# Mutations in a minibinder against a Lachnospiraceae ABC transporter permease

The target was an ABC transporter permease from Lachnospiraceae, possibly just one domain of it.

Target sequence: MILASEEQAERRQIFMKKNFFTNFILCGLSGWCMECFWTGLSSIERKDKTLSCHTSIWMFPIYGLAALISPVSKVIKKRCAFCRGSIYALGIISMEYLTGTLLKKIKACPWDYSKAKLNFKGVIRFDYLPAWFLAGLYFEKLLNRNS

Starting binder: DDDDERERVRRFARQFGEKAEIPALVAGDPEKARRAVRRMRRAARSGSRRELFRAALETLLDL

Every structure and outcome here came from computer prediction, with nothing measured at the bench.

## R8F

Binder R8, in helix 1, lay against target K47. With phenylalanine there, predicted affinity fell relative to the reference (the best design so far, here the starting binder). The variant had no reliable pose, but an aromatic ring may be a poor match for this polar target loop.

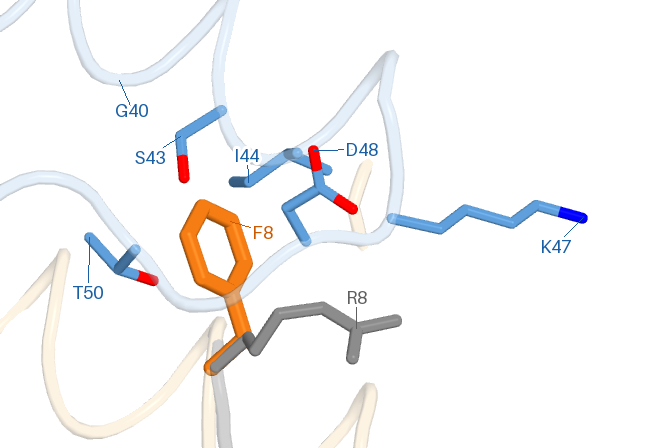
R8F laid onto the earlier pose, with the old side chain gray, the new one orange, and target residues including S43, I44 and K47 blue. Only one of the repeated predictions is pictured each time, with dashes for its possible hydrogen bonds; the text goes by what most predictions agree on, which may be fewer bonds.

## L61I+D62Q

At the end of binder helix 3, L61 packed against target Y138 and hydrogen-bonded through its backbone to R145, which binder D62 only grazed. The predicted effect was negative. The binder could not be placed confidently; β-branching in the helix or the loss of an acid near an arginine could have been responsible.

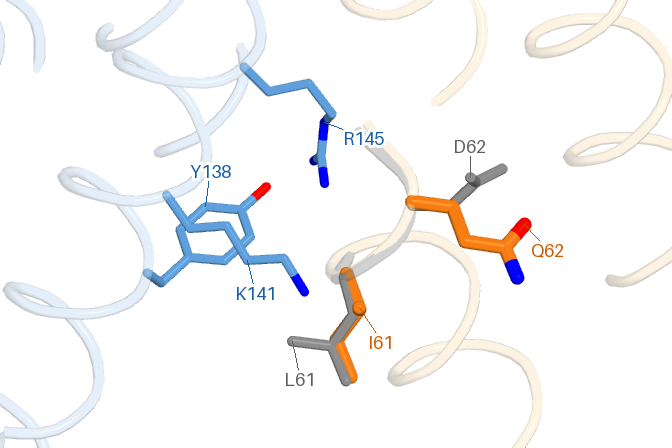
L61I+D62Q with target Y138, K141 and R145.

## Q15K

Binder Q15, in helix 1, made only marginal contact with target C53. Lysine lowered predicted affinity. The docking became uncertain, and so faint an original contact does little to explain the loss.

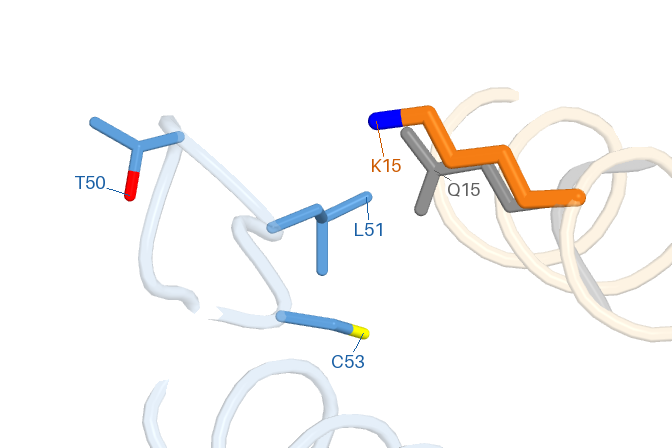
Q15K with target T50, L51 and C53.

## L63N

The binder's last residue, L63, made a backbone hydrogen bond to target N146. Predicted affinity dropped with asparagine. No dependable pose emerged, but since asparagine could offer the same backbone bond, the hydrophobic side chain probably mattered.

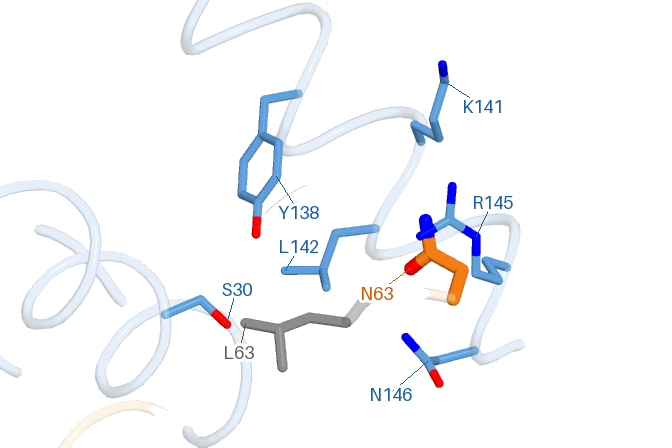
L63N laid onto the earlier pose, with target S30, L142, R145 and N146.

## F12N+A56E+L63M

Binder F12 in helix 1 rested on target C36 and G40, binder A56 in helix 3 on target F37, and the binder's terminal L63 bonded to target N146. The predicted effect was strongly negative, and the pose was unresolved. Putting an amide and an acid against a nonpolar surface was a plausible cause, though no mutation was isolated.

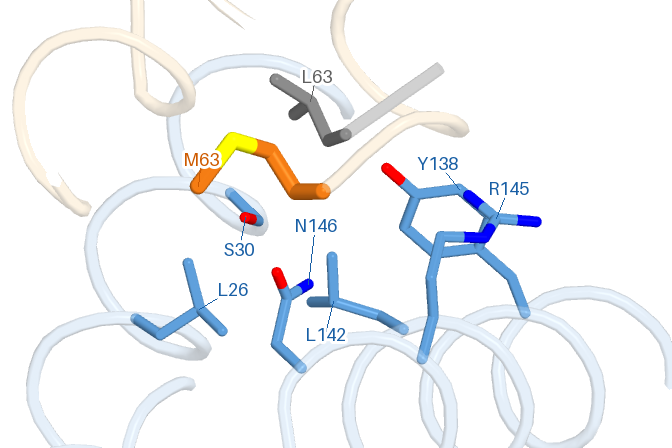
L63M from this variant, laid onto the earlier pose, with target L26, S30, L142 and N146.

## L60A+D62T

Binder L60, in helix 3, covered target C33, M34 and F37, with a backbone hydrogen bond to Y138; binder D62 just reached target R145. Predicted affinity fell sharply. There was no trustworthy pose to inspect. Alanine likely left that hydrophobic patch unfilled, and threonine may have added to the cost.

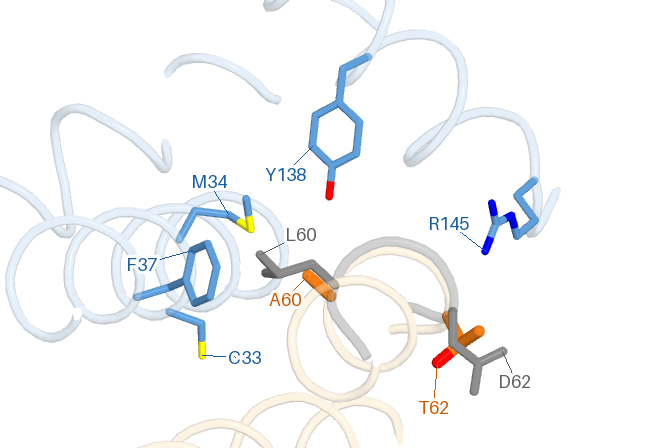
L60A+D62T with target C33, M34, F37, Y138 and R145.

## F12L+R49I

Binder F12 contacted target C36 and G40, while binder R49, in helix 3, leaned on target I44. The pair had a large negative predicted effect and left the placement in doubt. Both replacements were hydrophobic, so greasiness alone apparently was not enough; the flat ring or the long charged side chain may have been needed.

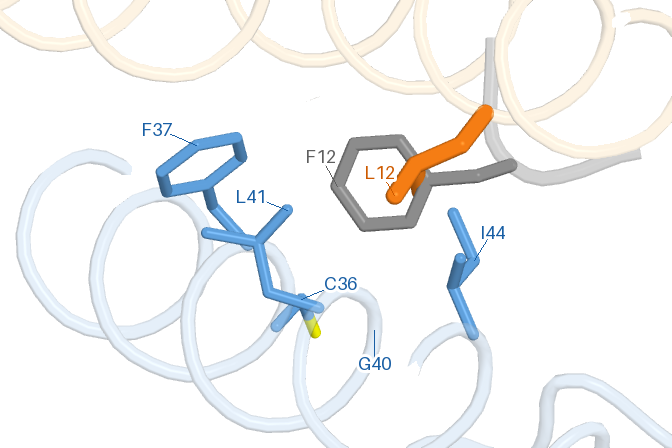
F12L from this variant, with target C36, F37, G40 and I44.

## V26W

Binder V26, in helix 1, touched target I25 and L29. Predicted affinity rose sharply with tryptophan, and this variant became the reference.

Binder W26 spread across target F21, T22, I25, L26 and L29, and hydrogen-bonded to the backbone of T22. The indole probably suited this site because it could cover a broad hydrophobic stretch of helix while donating a hydrogen bond, neither of which a valine side chain can do. Elsewhere, binder R49 gained contact with target L51, and binder F12 lost target C36.

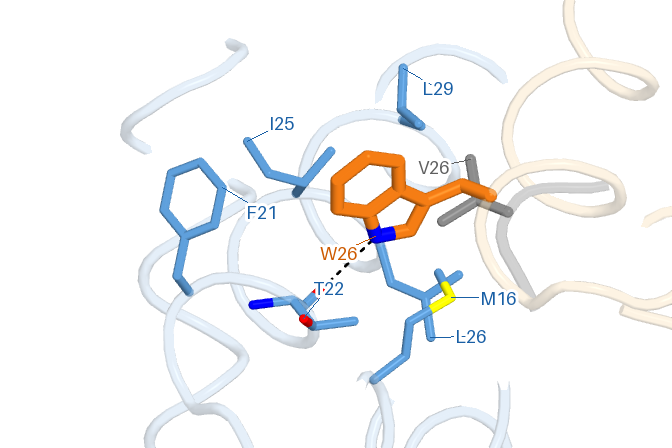
V26W with target F21, T22, I25, L26 and L29.

## Q15E+D62P

In the new reference, binder Q15 packed against target C53, and the backbone of binder D62 hydrogen-bonded to target R145. The result was a steep fall in predicted affinity, without a well-defined pose. Proline may have distorted the end of helix 3, although the new charge at binder position 15 could also have contributed.

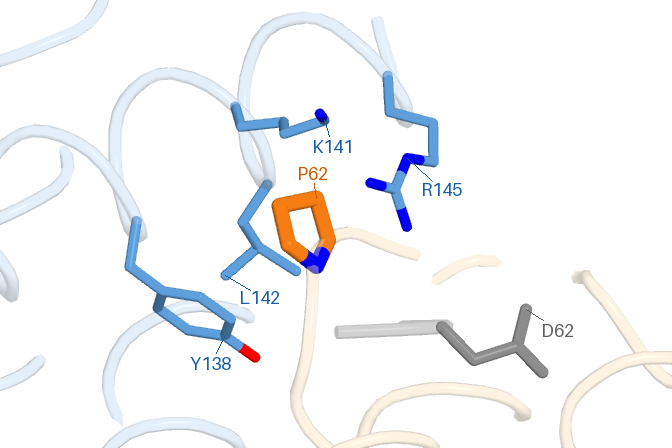
D62P from this variant, laid onto the earlier pose, with target Y138, K141, L142 and R145.

## F12V+A20I

Binder F12 now sat against target G40, L51, S52 and C53, and binder A20, also in helix 1, brushed target C33. The predicted effect was strongly negative.

The binder shifted, with its V12 meeting target F37, G40 and I44 and its I20 pressing on target C33. Binder R49 gained a salt bridge to target E45, but binder K19 lost target C53. A smaller residue at 12 and a bulkier one at 20 may have tipped helix 1 away from the target loop.

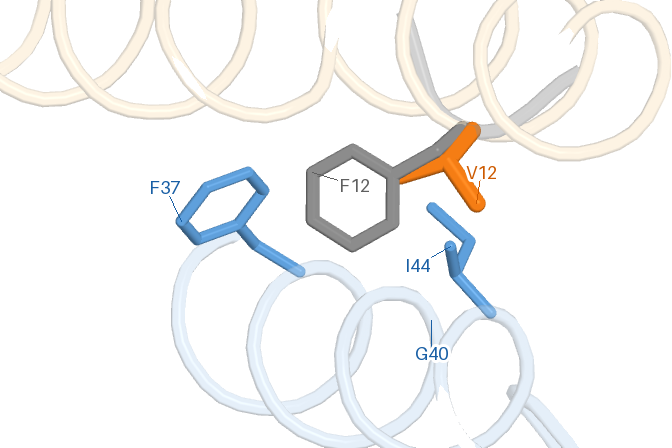
F12V from this variant, with the old binder laid onto the new pose and target F37, G40 and I44.

## A20L

Binder A20, with its light touch on target C33, was next changed alone. Leucine cut predicted affinity severely, and no convincing pose remained. Taken with the isoleucine variant, this suggested that the position had little room for a larger side chain.

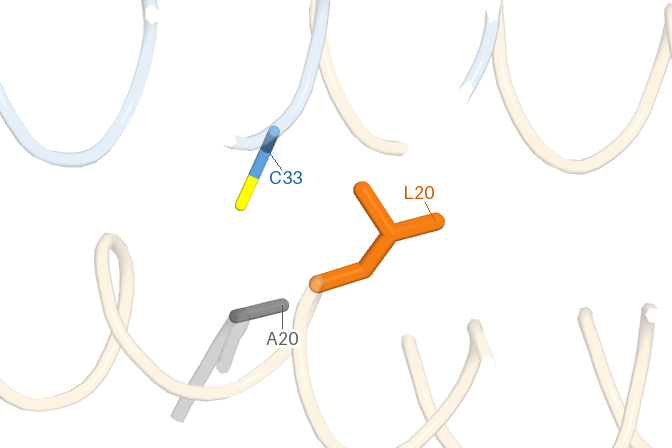
A20L with target C33.

## R8E+P23E

Binder R8 hydrogen-bonded to the backbone of target K49 and packed on L51; binder P23, in helix 1, contacted target L29. Predicted affinity was essentially unchanged, so the reference was retained.

Binder E8 kept target L51 but lost the hydrogen bond, while binder E23 reached target L26, L29 and S30. Among other changes, binder F16 lost target F37 and binder F12 regained target C36. Either both positions tolerated an acid or their effects cancelled.

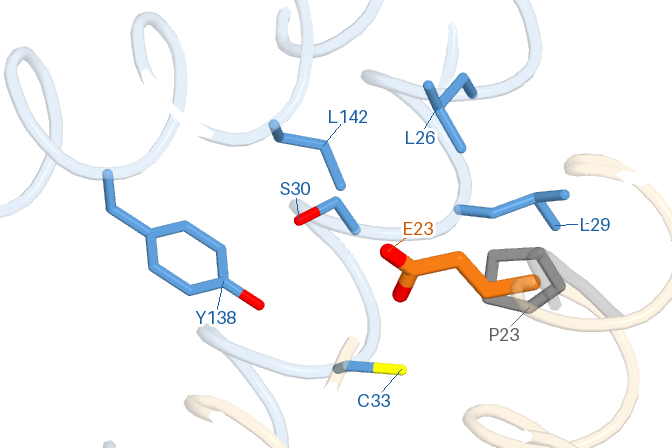
P23E from this variant, with target L26, L29, S30 and C33.

## P23A+L63M

Binder P23 lay on target L29, and binder L63 had only its backbone bond to target N146. The predicted effect was positive, and both mutations entered the reference.

Binder A23 still touched target L29. Binder M63 kept the backbone bond and added packing against target S30 and C33, while binder K32 no longer sat close to the like charge of target R145. Flexible methionine may have reached surface that leucine missed, and alanine may have steadied helix 1. Neither was tried alone, and L63M had also appeared in an earlier variant with a large predicted loss.

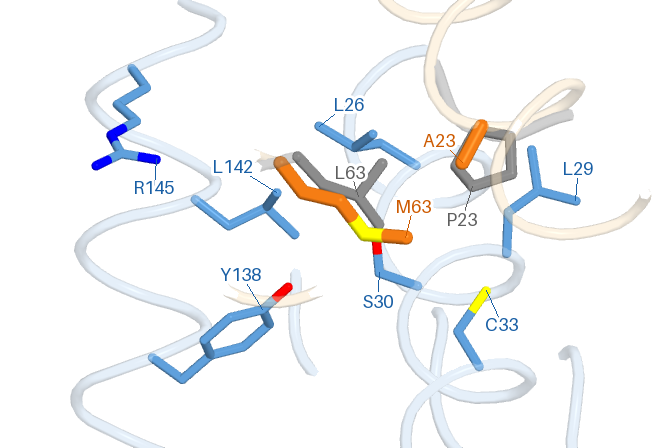
P23A+L63M with target L29, S30, C33 and L142.

## F12L+W26V

Binder F12 contacted target C36, L51, S52 and C53, while binder W26 spanned the target patch from F21 to L29. Predicted affinity dropped a long way.

Binder L12 had no persistent target contact, binder V26 held only target I25, and binder R8 lost target K49 and L51. Shrinking both aromatics probably loosened helix 1 at two separate points, consistent with the earlier predicted gain from V26W alone.

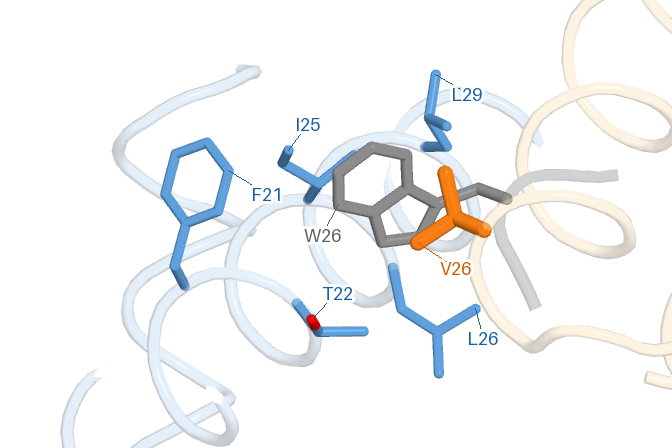
W26V from this variant, with target F21, T22, I25, L26 and L29.

## R11T+L52F+F53Y

Binder R11 in helix 1 and L52 in helix 3 each skimmed target L51. Binder F53 packed against target F37, G40, L41, I44 and L51. Predicted affinity rose, making this variant the reference.

Binder T11 remained peripheral, but binder F52 settled onto target F37, G40 and I44. Binder Y53 lay against target F37, L41 and E45 and hydrogen-bonded to E45. Binder R8 traded target K49 for packing on I44 and hydrogen bonds to S43. The two rings seemed to share the work, one covering nonpolar surface and the other reaching its acidic edge, though the credit could not be divided among the three mutations.

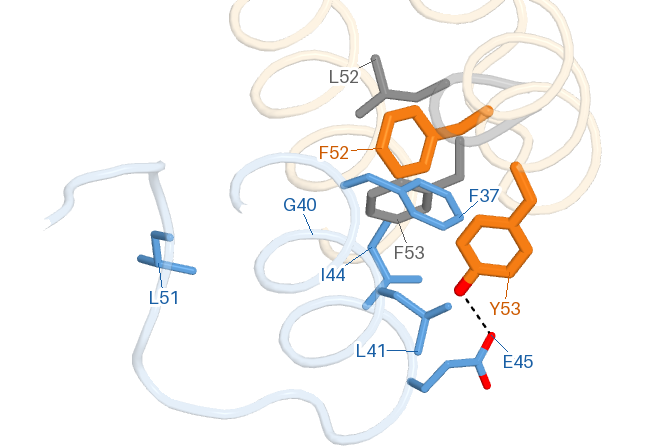
L52F and F53Y from this variant, with target F37, G40, L41, I44 and E45.

## I22M+W26V+K32Q

Binder I22, in helix 1, touched target L29, and binder W26 covered the patch around it. Binder K32, in helix 2, was only loosely near target R145 and N146. The combination had a strongly negative predicted effect.

Binder M22 kept target L29, and binder Q32 made no lasting contact. Binder V26 reached target I25, L26 and L29 but lost F21, T22 and the hydrogen bond. Given the isolated V26W result, removing tryptophan was the likeliest cause.

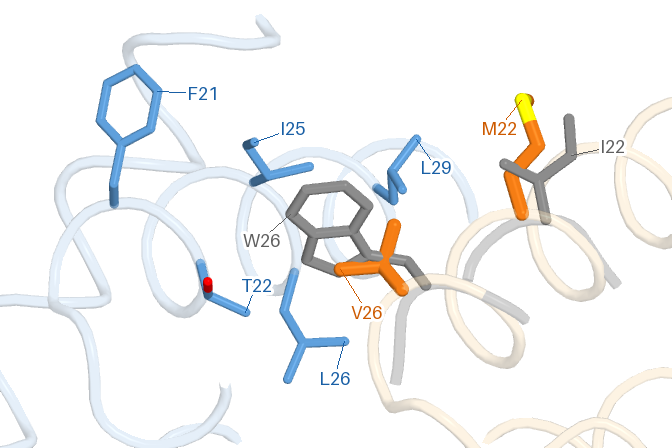
I22M and W26V from this variant, with target F21, T22, I25, L26 and L29.

## F12M+Q15P+Y53F

Binder F12 nestled among target T39, G40, S43, L51, S52 and C53. Binder Q15 packed on target S52 and C53 and hydrogen-bonded to the C53 backbone, while binder Y53 bonded to target E45. Predicted affinity fell steeply.

Binder M12 touched only target I44, binder P15 had no stable contact, and binder F53 kept nonpolar packing without the E45 bond. Binder R8 also lost its bonds to target S43. Losing the ring at 12, a proline within helix 1 and the missing hydroxyl could each have contributed.

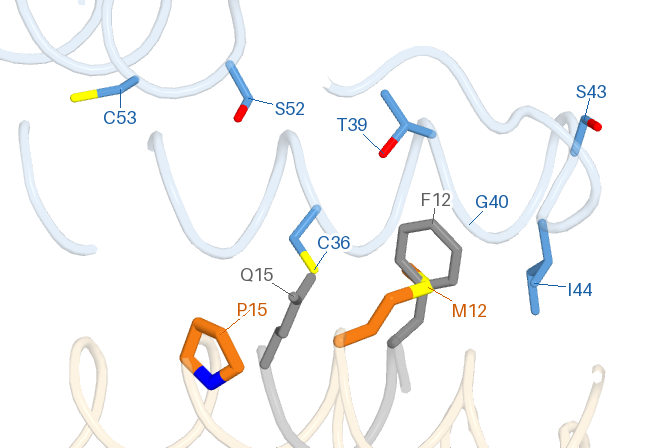
F12M and Q15P from this variant, with target T39, G40, S43, I44, S52 and C53.

## The final design and what the predictions favor

The best design carried R11T+P23A+V26W+L52F+F53Y+L63M. Its modelled interface was confident, and its predicted affinity was far above that of the starting binder.

Final binder: DDDDERERVRTFARQFGEKAEIAALWAGDPEKARRAVRRMRRAARSGSRREFYRAALETLLDM

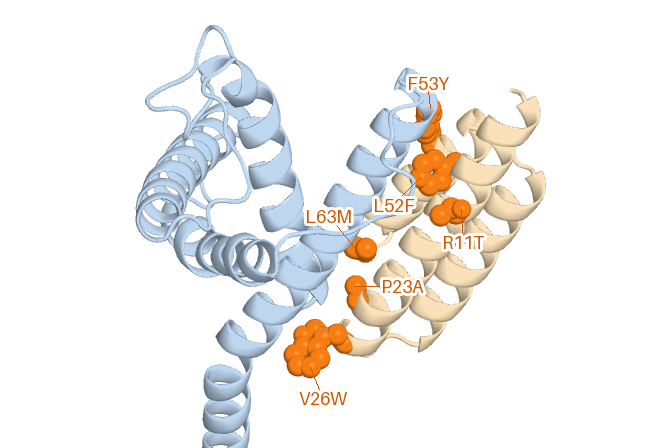
The whole final complex, with the target pale blue, the binder pale orange and side chains that differ from the start as orange spheres.

The predictions favored aromatic side chains along the target's hydrophobic helical surface. The clearest case was tryptophan at binder position 26, covering the target patch from F21 to L29 and bonding to the T22 backbone. Phenylalanine at binder 12 bridged target G40 and the L51–C53 loop, and every variant replacing it lost heavily, though always alongside other mutations. Binder F16, never varied, covered target C33, C36 and F37. Binder F52 and Y53, favored as part of a group, flanked target F37.

At the polar edges, the preferred design offered hydrogen-bonding partners: binder R8 for target S43, binder Q15 for the target C53 backbone, and binder Y53 and R49 for target E45. At the binder's C-terminus it kept leucine at 60 and 61 and methionine at 63, with backbone bonds to target Y138, R145 and N146.

The single mutations argued against bulk at binder position 20, phenylalanine at 8, lysine at 15 and asparagine at 63. Less directly, the combined variants argued against shrinking binder F12 or L60, placing an acid at binder 56 opposite target F37, and introducing proline at binder 15 or 62.